Interviewer: What chemical problem does this site pose for a binder?

Designer: It asks for several kinds of chemistry at once. The target is a Uma2 family endonuclease from a Planctomycetaceae bacterium. The patch in question mixes greasy side chains on strands and loops with a tyrosine, a methionine and a few charged or polar residues on nearby helices. Strands and loops also have backbone groups that can hydrogen-bond. A binder has to cover the greasy parts without leaving the polar parts unsatisfied.

Interviewer: Then let's set down the two chains, starting with the target, followed by the 71-residue minibinder.

Target sequence: MATVTATQPISFLPLPSPANVYRITVDQYDRMVESGVLAEDDAVELLGGILVRQMPKYPRHVFPTEETRNRLEPIVPAGWYVRQEGPVRIPAFDEPEPDVAVARGNSRTYKKHHPGPEDIALVVEVAATKGSLNQARVEKMSAYARAGIPVYWIINLTRTGGIPRAGSGLVEVYTRPTRTRGYRDHVDYKSRDQVPVVIDGREVGRISVADLLP

Starting binder sequence: MSERDFVKSIFKSFNITLSKEMQKALEEGDFDELIKIIKKQFPNDSRGKKLILILKFYMKEFKEEEEEEES

Backbone model:
């Protein structure tokens, strides 16, 4: 008596499911924004596939952000412009909103899409709290460095509470990004120093650090 | 990251603590019950409405499309 083997249905080759399907991709994030699931007043950004809440922005944060923009605008070369609080789209899982960035082109270039990391010469983050400093030094640095963004500034205000202006806040400058270990080089510029502005591999000017600190 | 941790991260990003009822629904994978509990516990809170929208988007993107219940 022959044993009957169960017949399999006509097979298809399903695509393998990714092990990390439980992260939000930049494509999904963009669709949530476009559809209104996420709105501007939700105050989130995408880091590591997670919606991360943006902290309220007080004068201590707003002043350095605006001054950095104002000081960069006259010195960035033709073909580059200064963005403030505009997203950078870093597939597959990051779409941060740096406080300031220097991007290729002009505002019309990005009418229909955000810049990618290849369009960015400089990112600046203002860190007014220990939490925002940690995020800037860990999650955001990892995203920017892995993406190959050549220059990263942290305007570090966490050491300015009640201390005389000398030796207070500083600008942390990170260069030579790596895919896995952040930035190879790190230089601090204090209030008496001038921070070099390097765009597309060339120093185009310097900014007094004191002018960026509140 | 587990589905449970992913959902918890969404609650955290909107500053909402998971109640014990919500945690139980989530542990059981019962998103319909989770949404029902959110509606009950946060009926007039815009964050509750936002959480529901995000959860429904997640269910659509990561699970098979559900047939609309009738009317």
């Amino acid at each position: 008596m022959a044993t009957v083997t169960a017949t399999q249905p006509i097979s298809f080759l399903p695509l393998p499911s990714p092990a990390n399907v439980y992260r939000i991709t930049v494509d999904q994030y963009d669709r949530m924004v476009e559809s209104g699931v996420l709105a501007e007043d939700d105050a989130v950004e995408l880091l590591g596939g997670i919606l991360v809440r943006q902290m309220p922005k007080y004068p201590r944060h707003v002043f350095p952000t605006e001054e950095t923009r104002n000081r960069l605008e006259p010195i960035v070369p033709a073909g580059w412009y200064v963005r403030q609080e505009g997203p950078v789209r870093i597939p597959a899982f990051d779409e941060p909103e740096p406080d300031v960035a220097v991007a290729r082109g002009n505002s019309r270039t990005y009418k229909k899409h955000h810049p990618g990391p290849e369009d960015i010469a400089l990112v600046v983050e203002v860190a007014a709290t220990k939490g925002s400093l940690n995020q800037a030094r860990v999650e955001k640095m990892s995203a920017y460095a892995r993406a190959g963004i050549p220059v990263y500034w942290i305007i570090n205000l966490t050491r300015t509470g009640g201390i005389p202006r000398a030796g207070s806040g500083l600008v942390e400058v990170y260069t030579r990004p790596t895919r896995t270990r952040g930035y190879r080089d790190h230089v601090d510029y204090k209030s008496r120093d001038q921070v070099p502005v390097v765009i597309d591999g060339r120093e185009v000017g310097r900014i007094s650090v004191a002018d960026l600190l509140p | 990251m587990s589905e449970r941790d992913f959902v918890k991260s969404i609650f955290k990003s909107f500053n909402i603590t998971l109640s014990k009822e919500m945690q139980k629904a989530l542990e059981e994978g019962d998103f319909d019950e989770l949404i029902k509990i959110i509606k009950k516990q946060f009926p007039n809170d815009s964050r509750g409405k936002k959480l529901i929208l995000i959860l429904k988007f997640y269910m659509k993107e990561f699970k098979e499309e559900e047939e609309e219940e009738e009317s």

Designer: One caution applies throughout: the structures are computed models, and any effect on binding described here is a computed prediction, not a laboratory measurement. For the starting binder, the model finds no placement on the target that can be trusted, so at first there are no contacts to reason from.

Interviewer: The first mutation is Ser13Glu, in the binder's first helix. It swaps a small hydroxyl side chain for a longer, negatively charged one. What happens?

Designer: The modelled interaction gets weaker, so the starting design remains the running best. Neither version has a trustworthy placement, so no contact can explain the drop.

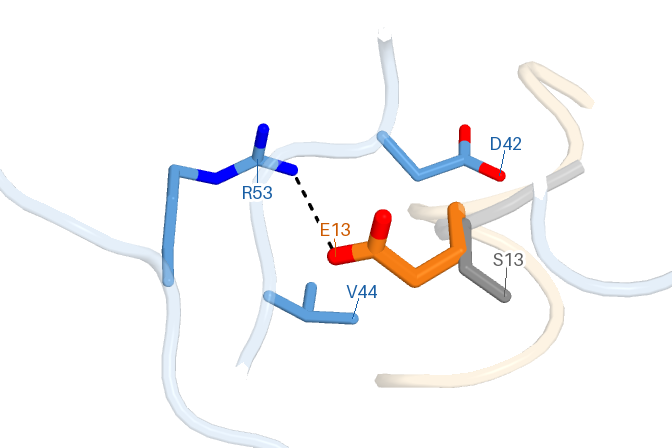
Close-up of Ser13Glu, with the old binder laid onto the new pose, the old side chain in gray, the new one in orange, and target residues Asp42, Val44 and Arg53 in blue. These views use one predicted model apiece and draw its polar contacts as dashes; the description keeps to bonds found in a majority of the models.

Interviewer: Next is Phe6Tyr, also in the first helix. The ring stays and gains a hydroxyl.

Designer: This mutant is predicted to destabilize the complex, and it is set aside. Again the model gives no reliable pose before or after, so the reason stays open.

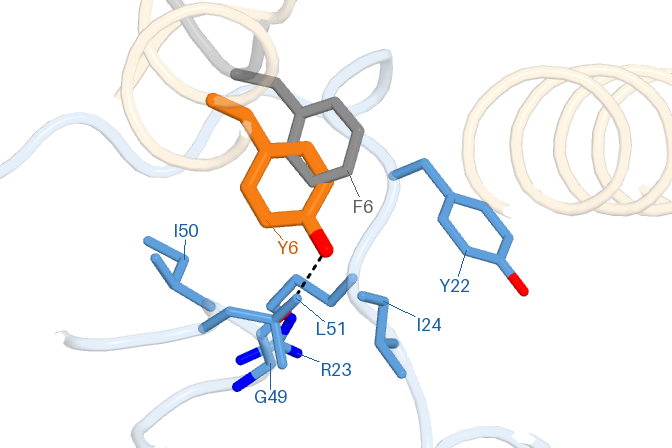
Close-up of Phe6Tyr, with target residues Tyr22, Arg23, Ile24, Gly49, Ile50 and Leu51 drawn.

Interviewer: Asn15Gln sits in the loop after that helix and lengthens an amide side chain by one carbon. Does it matter?

Designer: Hardly at all: the modelled interaction is about unchanged, and the running best stays as it was. The amide is kept, which fits a small effect, but without a dependable pose its surroundings are unknown.

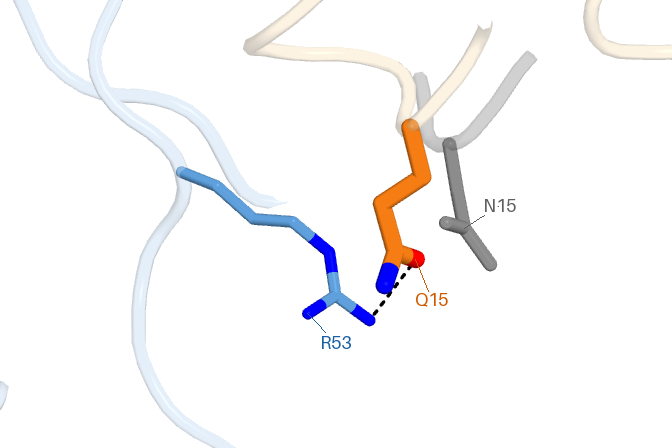
Close-up of Asn15Gln, with target residue Arg53 drawn.

Interviewer: Lys60Pro goes into the fourth helix, replacing a flexible charged residue with a rigid ring.

Designer: The modelled interaction gets weaker, and the mutation is not kept. Proline tends to disrupt a helix when placed within it, so damage to the binder's own fold is a plausible cause. No interface contact is available to test that.

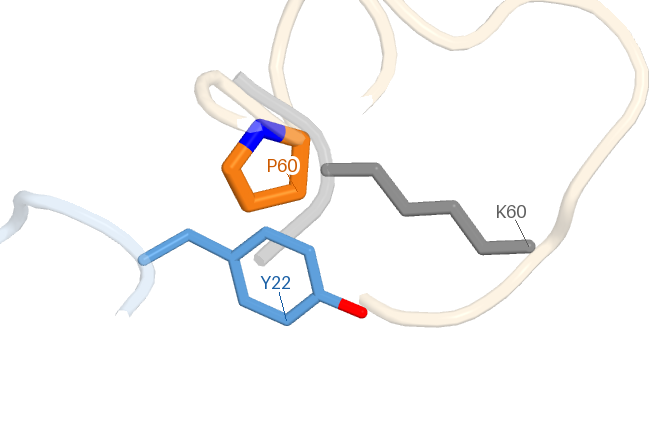
Close-up of Lys60Pro, with the old binder laid onto the new pose and target residue Tyr22 drawn.

Interviewer: Back to position 13, now with Ser13Thr. The hydroxyl stays and a methyl group is added.

Designer: This mutant is predicted to stabilize the complex by a large margin, and it becomes the running best. The model now places the binder with confidence. Thr13's side chain hydrogen-bonds to the backbone of the target's Leu51, a strand residue, and also packs against Leu51. Threonine can offer both a polar group and a greasy one, which probably suits this spot. How much changed at the contact itself can't be said, because the serine version had no reliable pose to compare.

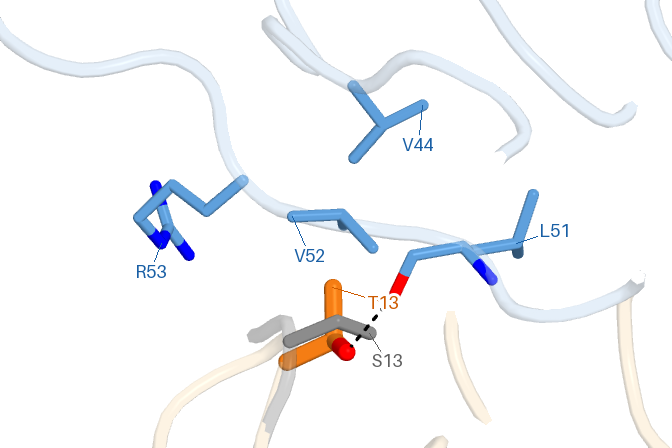
Close-up of Ser13Thr, with target residues Val44, Leu51, Val52 and Arg53 drawn.

Interviewer: Three mutations come together on that background: Ser2Thr + Ile16Val + Tyr58Leu. They fall at the start of the first helix, in the loop after it, and in the fourth helix.

Designer: The modelled interaction gets much stronger, and all three are carried forward. At position 58, tyrosine lay against the target's Tyr22, whereas leucine packs against Ile24 and Met32, a greasy pairing that may help. Residue 2 stays at the edge of Tyr22 and now also reaches the fringe of Asn20, while residue 16 has no steady contact in either version. Elsewhere, the binder's Phe6 gains packing on Ile50, and Glu61 and Glu65 both engage Gln28, though Ser9 loses Ile50. The three were changed together, so none can claim the gain alone.

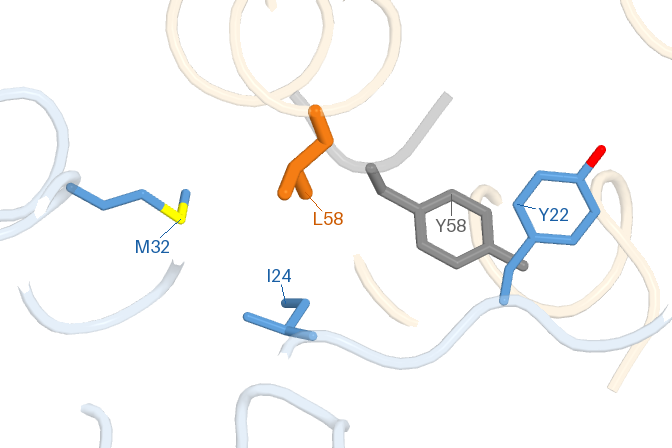
Close-up of Tyr58Leu, with target residues Tyr22, Ile24 and Met32 drawn.

Interviewer: The next mutant is Met1Ala + Glu3Asp + Ile54Leu. The first two shorten side chains near the binder's start, and the third rearranges a greasy one in the fourth helix.

Designer: It is predicted to destabilize the complex, so the running best keeps Met1, Glu3 and Ile54. Met1 had paired backbone to backbone with the target's Tyr22 and packed on Ile50, and Glu3 had packed on Tyr22. Ala1 and Asp3 keep none of this. Leu54 still covers Met32 and Leu38 and adds Val37, so the losses near the binder's start are the likelier cause. The pose also shifts, however, and the mutations were not separated.

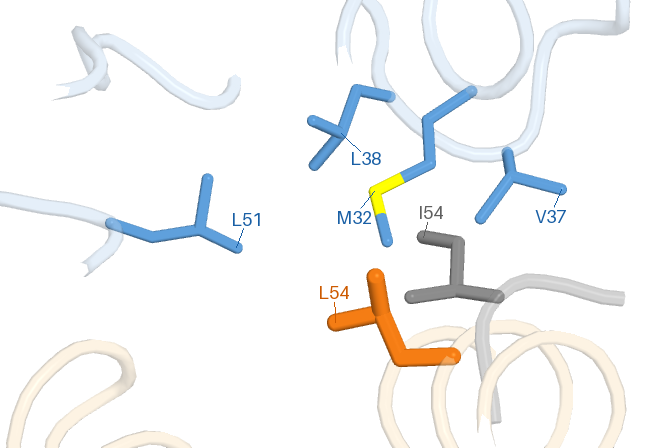
Close-up of Ile54Leu, with target residues Met32, Val37, Leu38 and Leu51 drawn.

Interviewer: Now Phe6Leu + Phe57Glu + Glu69Leu: one aromatic ring becomes a smaller greasy chain, another becomes an acid, and an acid near the end of the fourth helix becomes greasy.

Designer: The modelled interaction gets much weaker, and none of the three is kept. Leu6 still touches Tyr22 and Ile24 but loses Ile50. Glu57 forms a salt bridge with the target's Arg31 and still packs on Met32, yet that new charge pairing doesn't rescue the mutant. Residue 69 had only a marginal contact with Pro18 and Ala19, and leucine has none. Thr13 also loses packing on Arg53, and Leu58 loses Met32. Reduced greasy contact may contribute, but the blame can't be divided.

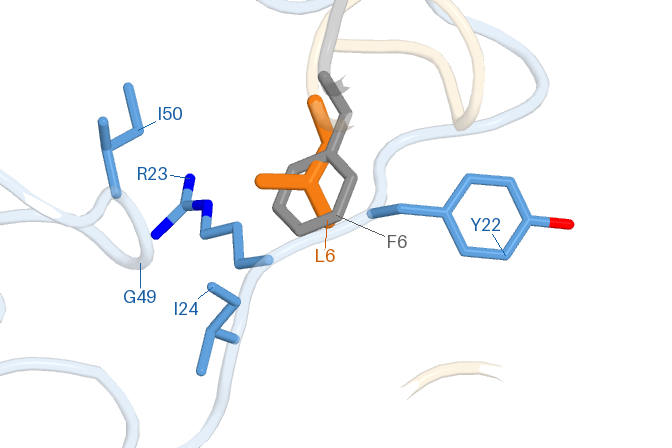
Close-up of Phe6Leu, with target residues Tyr22, Arg23, Ile24, Gly49 and Ile50 drawn.

Interviewer: Phe62Leu is a single mutation in the fourth helix, trading a ring for a smaller branched chain.

Designer: The modelled interaction gets weaker, and Phe62 stays. The phenylalanine packs on the target's Tyr22, while the leucine makes no steady contact. The pose moves too, and Ile54 and Leu58 both come away from Met32. Losing the Tyr22 contact is a reasonable explanation, though the shift may matter as much.

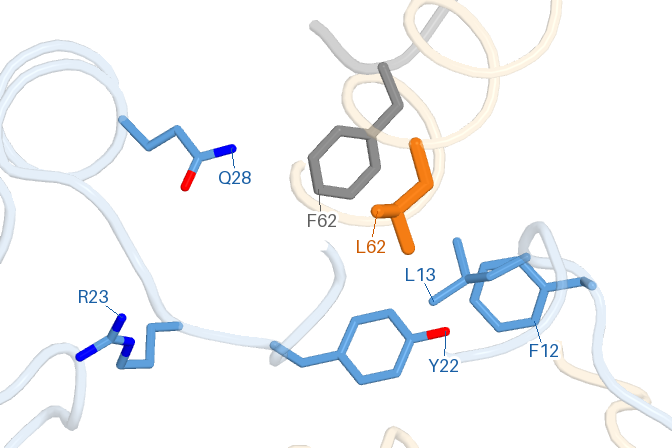
Close-up of Phe62Leu, with target residues Phe12, Leu13, Tyr22, Arg23 and Gln28 drawn.

Interviewer: What about Leu53Phe + Ile54Arg + Glu69Leu, all in the fourth helix? It brings in a larger ring, a positive charge and a greasy end.

Designer: This one is predicted to destabilize the complex severely, and the running best is unchanged. The binder takes up a different pose altogether. Phe53 packs on Pro117 and Glu118, and Arg54 hydrogen-bonds to the backbone of Pro91, far from the Met32 and Leu38 that Ile54 had covered. A charged arginine probably fits that greasy pocket poorly, but the three mutations are not separated.

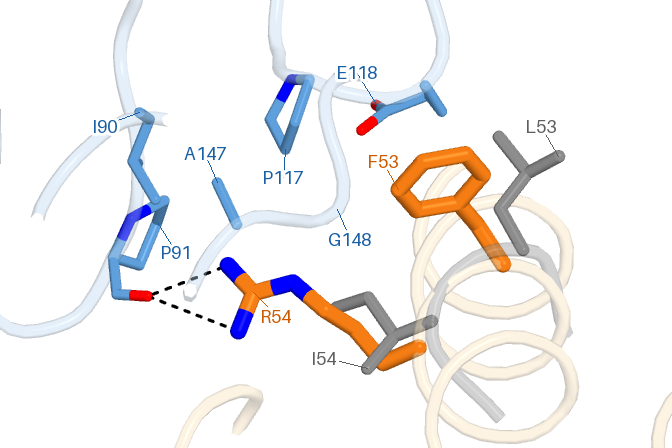
Close-up of Leu53Phe and Ile54Arg, with the old binder laid onto the new pose and target residues Ile90, Pro91, Pro117, Glu118, Ala147 and Gly148 drawn.

Interviewer: Gln41Glu puts a negative charge on the third helix in place of a neutral amide.

Designer: The prediction barely moves, and glutamine is retained. Neither residue has a steady contact with the target, which is consistent with so little effect.

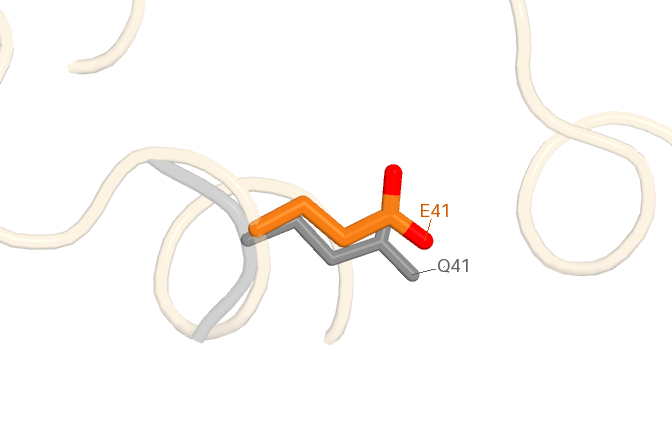
Close-up of Gln41Glu, where no target residue is close enough to be drawn.

Interviewer: And Lys12Arg, in the first helix, where one positive charge replaces another?

Designer: There is no real change in the modelled interaction, and lysine stays. Here too, neither side chain holds a steady contact, and the charge is the same.

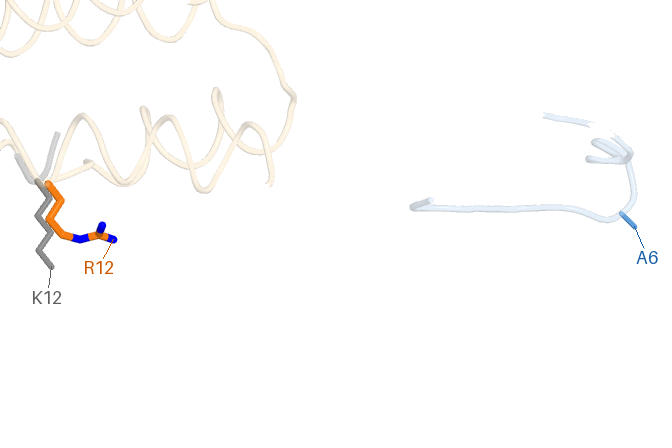
Close-up of Lys12Arg, with target residue Ala6 drawn.

Interviewer: Another combined mutant is Thr2His + Leu53Ile + Phe62Asp. It alters the start of the first helix and two places in the fourth, one of them from a ring to an acid.

Designer: The modelled interaction gets far weaker, so all three are dropped. Asp62 loses the packing that Phe62 had on the target's Tyr22, plausibly because a small charged group is a poor match for an aromatic surface. Ile53 actually gains packing on Val37, and His2 keeps only a marginal touch on Tyr22. The pose shifts, and Glu61 and Glu65 let go of Gln28. The loss belongs to the combination.

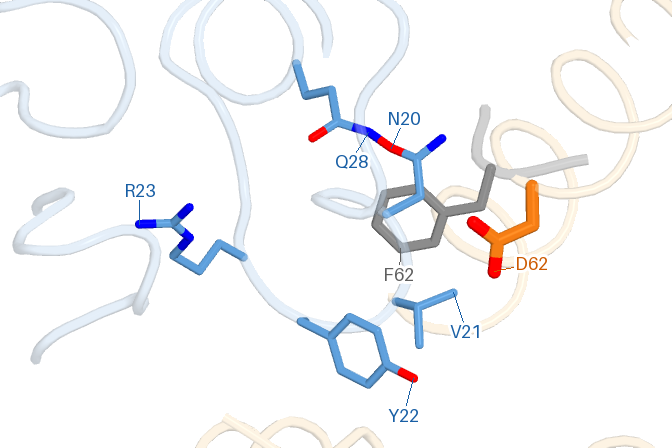
Close-up of Phe62Asp, with target residues Asn20, Val21, Tyr22, Arg23 and Gln28 drawn.

Interviewer: Phe6Gln returns to the first helix and replaces a greasy ring with a polar amide.

Designer: It is predicted to stabilize the complex, a plain gain, and it becomes the running best. Phe6 had packed on Tyr22, Ile24 and Ile50. Gln6 gives up Ile50 but keeps the other two, and its side chain hydrogen-bonds to the backbone of Tyr22 and Gly49. Phenylalanine's side chain cannot make such bonds, which may explain the gain. The pose also shifts: Thr2 takes over the backbone pairing with Tyr22 from Met1 and packs on Asn20 and Val21, while Ile54 leaves Met32.

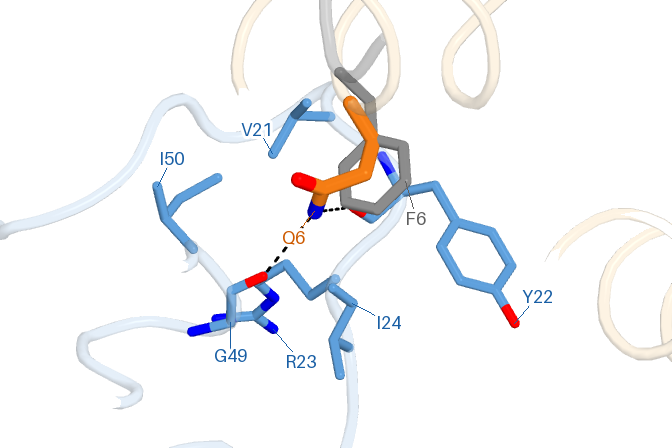
Close-up of Phe6Gln, with target residues Val21, Tyr22, Arg23, Ile24, Gly49 and Ile50 drawn.

Interviewer: Asn15Gln comes up again, this time on a binder with a trusted pose. Does the longer amide do more now?

Designer: Not by this prediction; the interaction is about as strong as before, and asparagine stays. Asn15 only grazes the target's Arg53, whereas Gln15 packs on it and hydrogen-bonds to it. Those extra contacts bring no clear benefit, and the model doesn't show why.

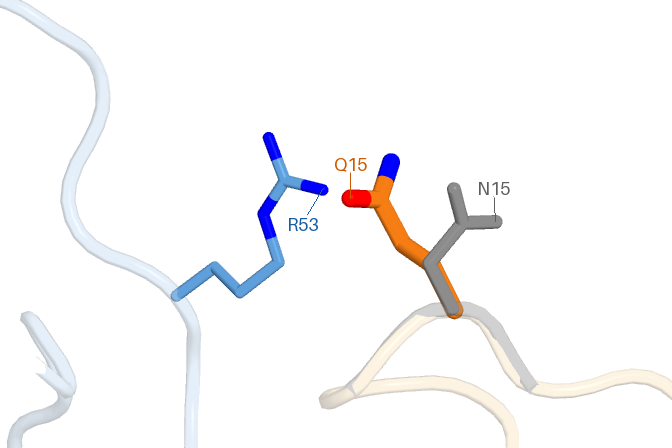
Close-up of Asn15Gln on the later binder, with target residue Arg53 drawn.

Interviewer: And Phe62Ile, which swaps the ring for a branched greasy chain?

Designer: The predicted strength is essentially level, so the running best keeps phenylalanine. Ile62 still packs on Tyr22, which probably accounts for the tolerance. Ser9 regains Ile50, and Glu65 gains hydrogen bonds to Tyr22 and Gln28, yet none of this lifts the result.

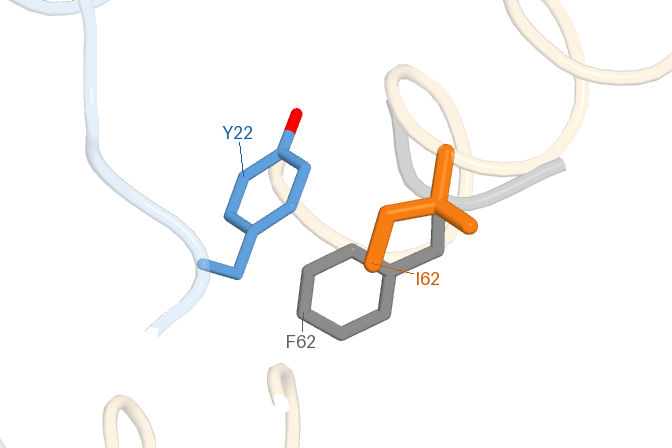
Close-up of Phe62Ile, with target residue Tyr22 drawn.

Interviewer: Which design is best overall, then?

Designer: The one that gained Phe6Gln. It carries Ser2Thr, Phe6Gln, Ser13Thr, Ile16Val and Tyr58Leu, and is predicted to bind far more strongly than the start.

Final binder sequence: MTERDQVKSIFKTFNVTLSKEMQKALEEGDFDELIKIIKKQFPNDSRGKKLILILKFLMKEFKEEEEEEES

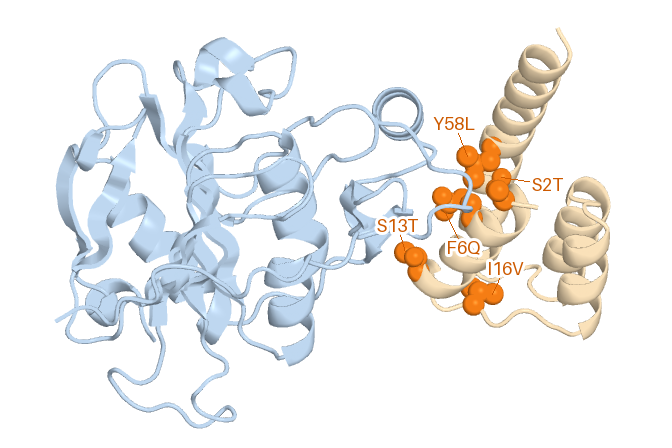
The whole final complex, with the target in pale blue, the binder in pale orange, and the side chains that differ from the start as orange spheres.

Interviewer: What does this target want from a binder?

Designer: The predictions favor two helices sharing the work. On the first, position 13 favors threonine, which bonds to Leu51's backbone and packs on its side chain; glutamate fared worse there, though without a reliable pose. Position 6 favors glutamine, which reaches the backbone of Tyr22 and Gly49. Tyrosine did worse there before any pose was trusted, and leucine failed only in company. Thr2 adds a backbone pairing with Tyr22.

On the fourth helix, position 62 needs a greasy side chain that stays on Tyr22: phenylalanine and isoleucine do, leucine does not, and aspartate sat in a much weaker combination. Position 54 seems to want a greasy residue near Val37 and Leu38, and Phe57 covers Gln28, Arg31 and Met32. Charge has its place at the rim, where Lys50 pairs with the target's Asp42 and Glu61 with Arg31.

The predictions advise against proline at position 60, and more tentatively against charge at 54, 57 or 62, since those charged variants were tested only alongside other mutations. Positions 12 and 41 look free to vary in the ways tried. An added contact is not a gain in itself, as Gln15 shows.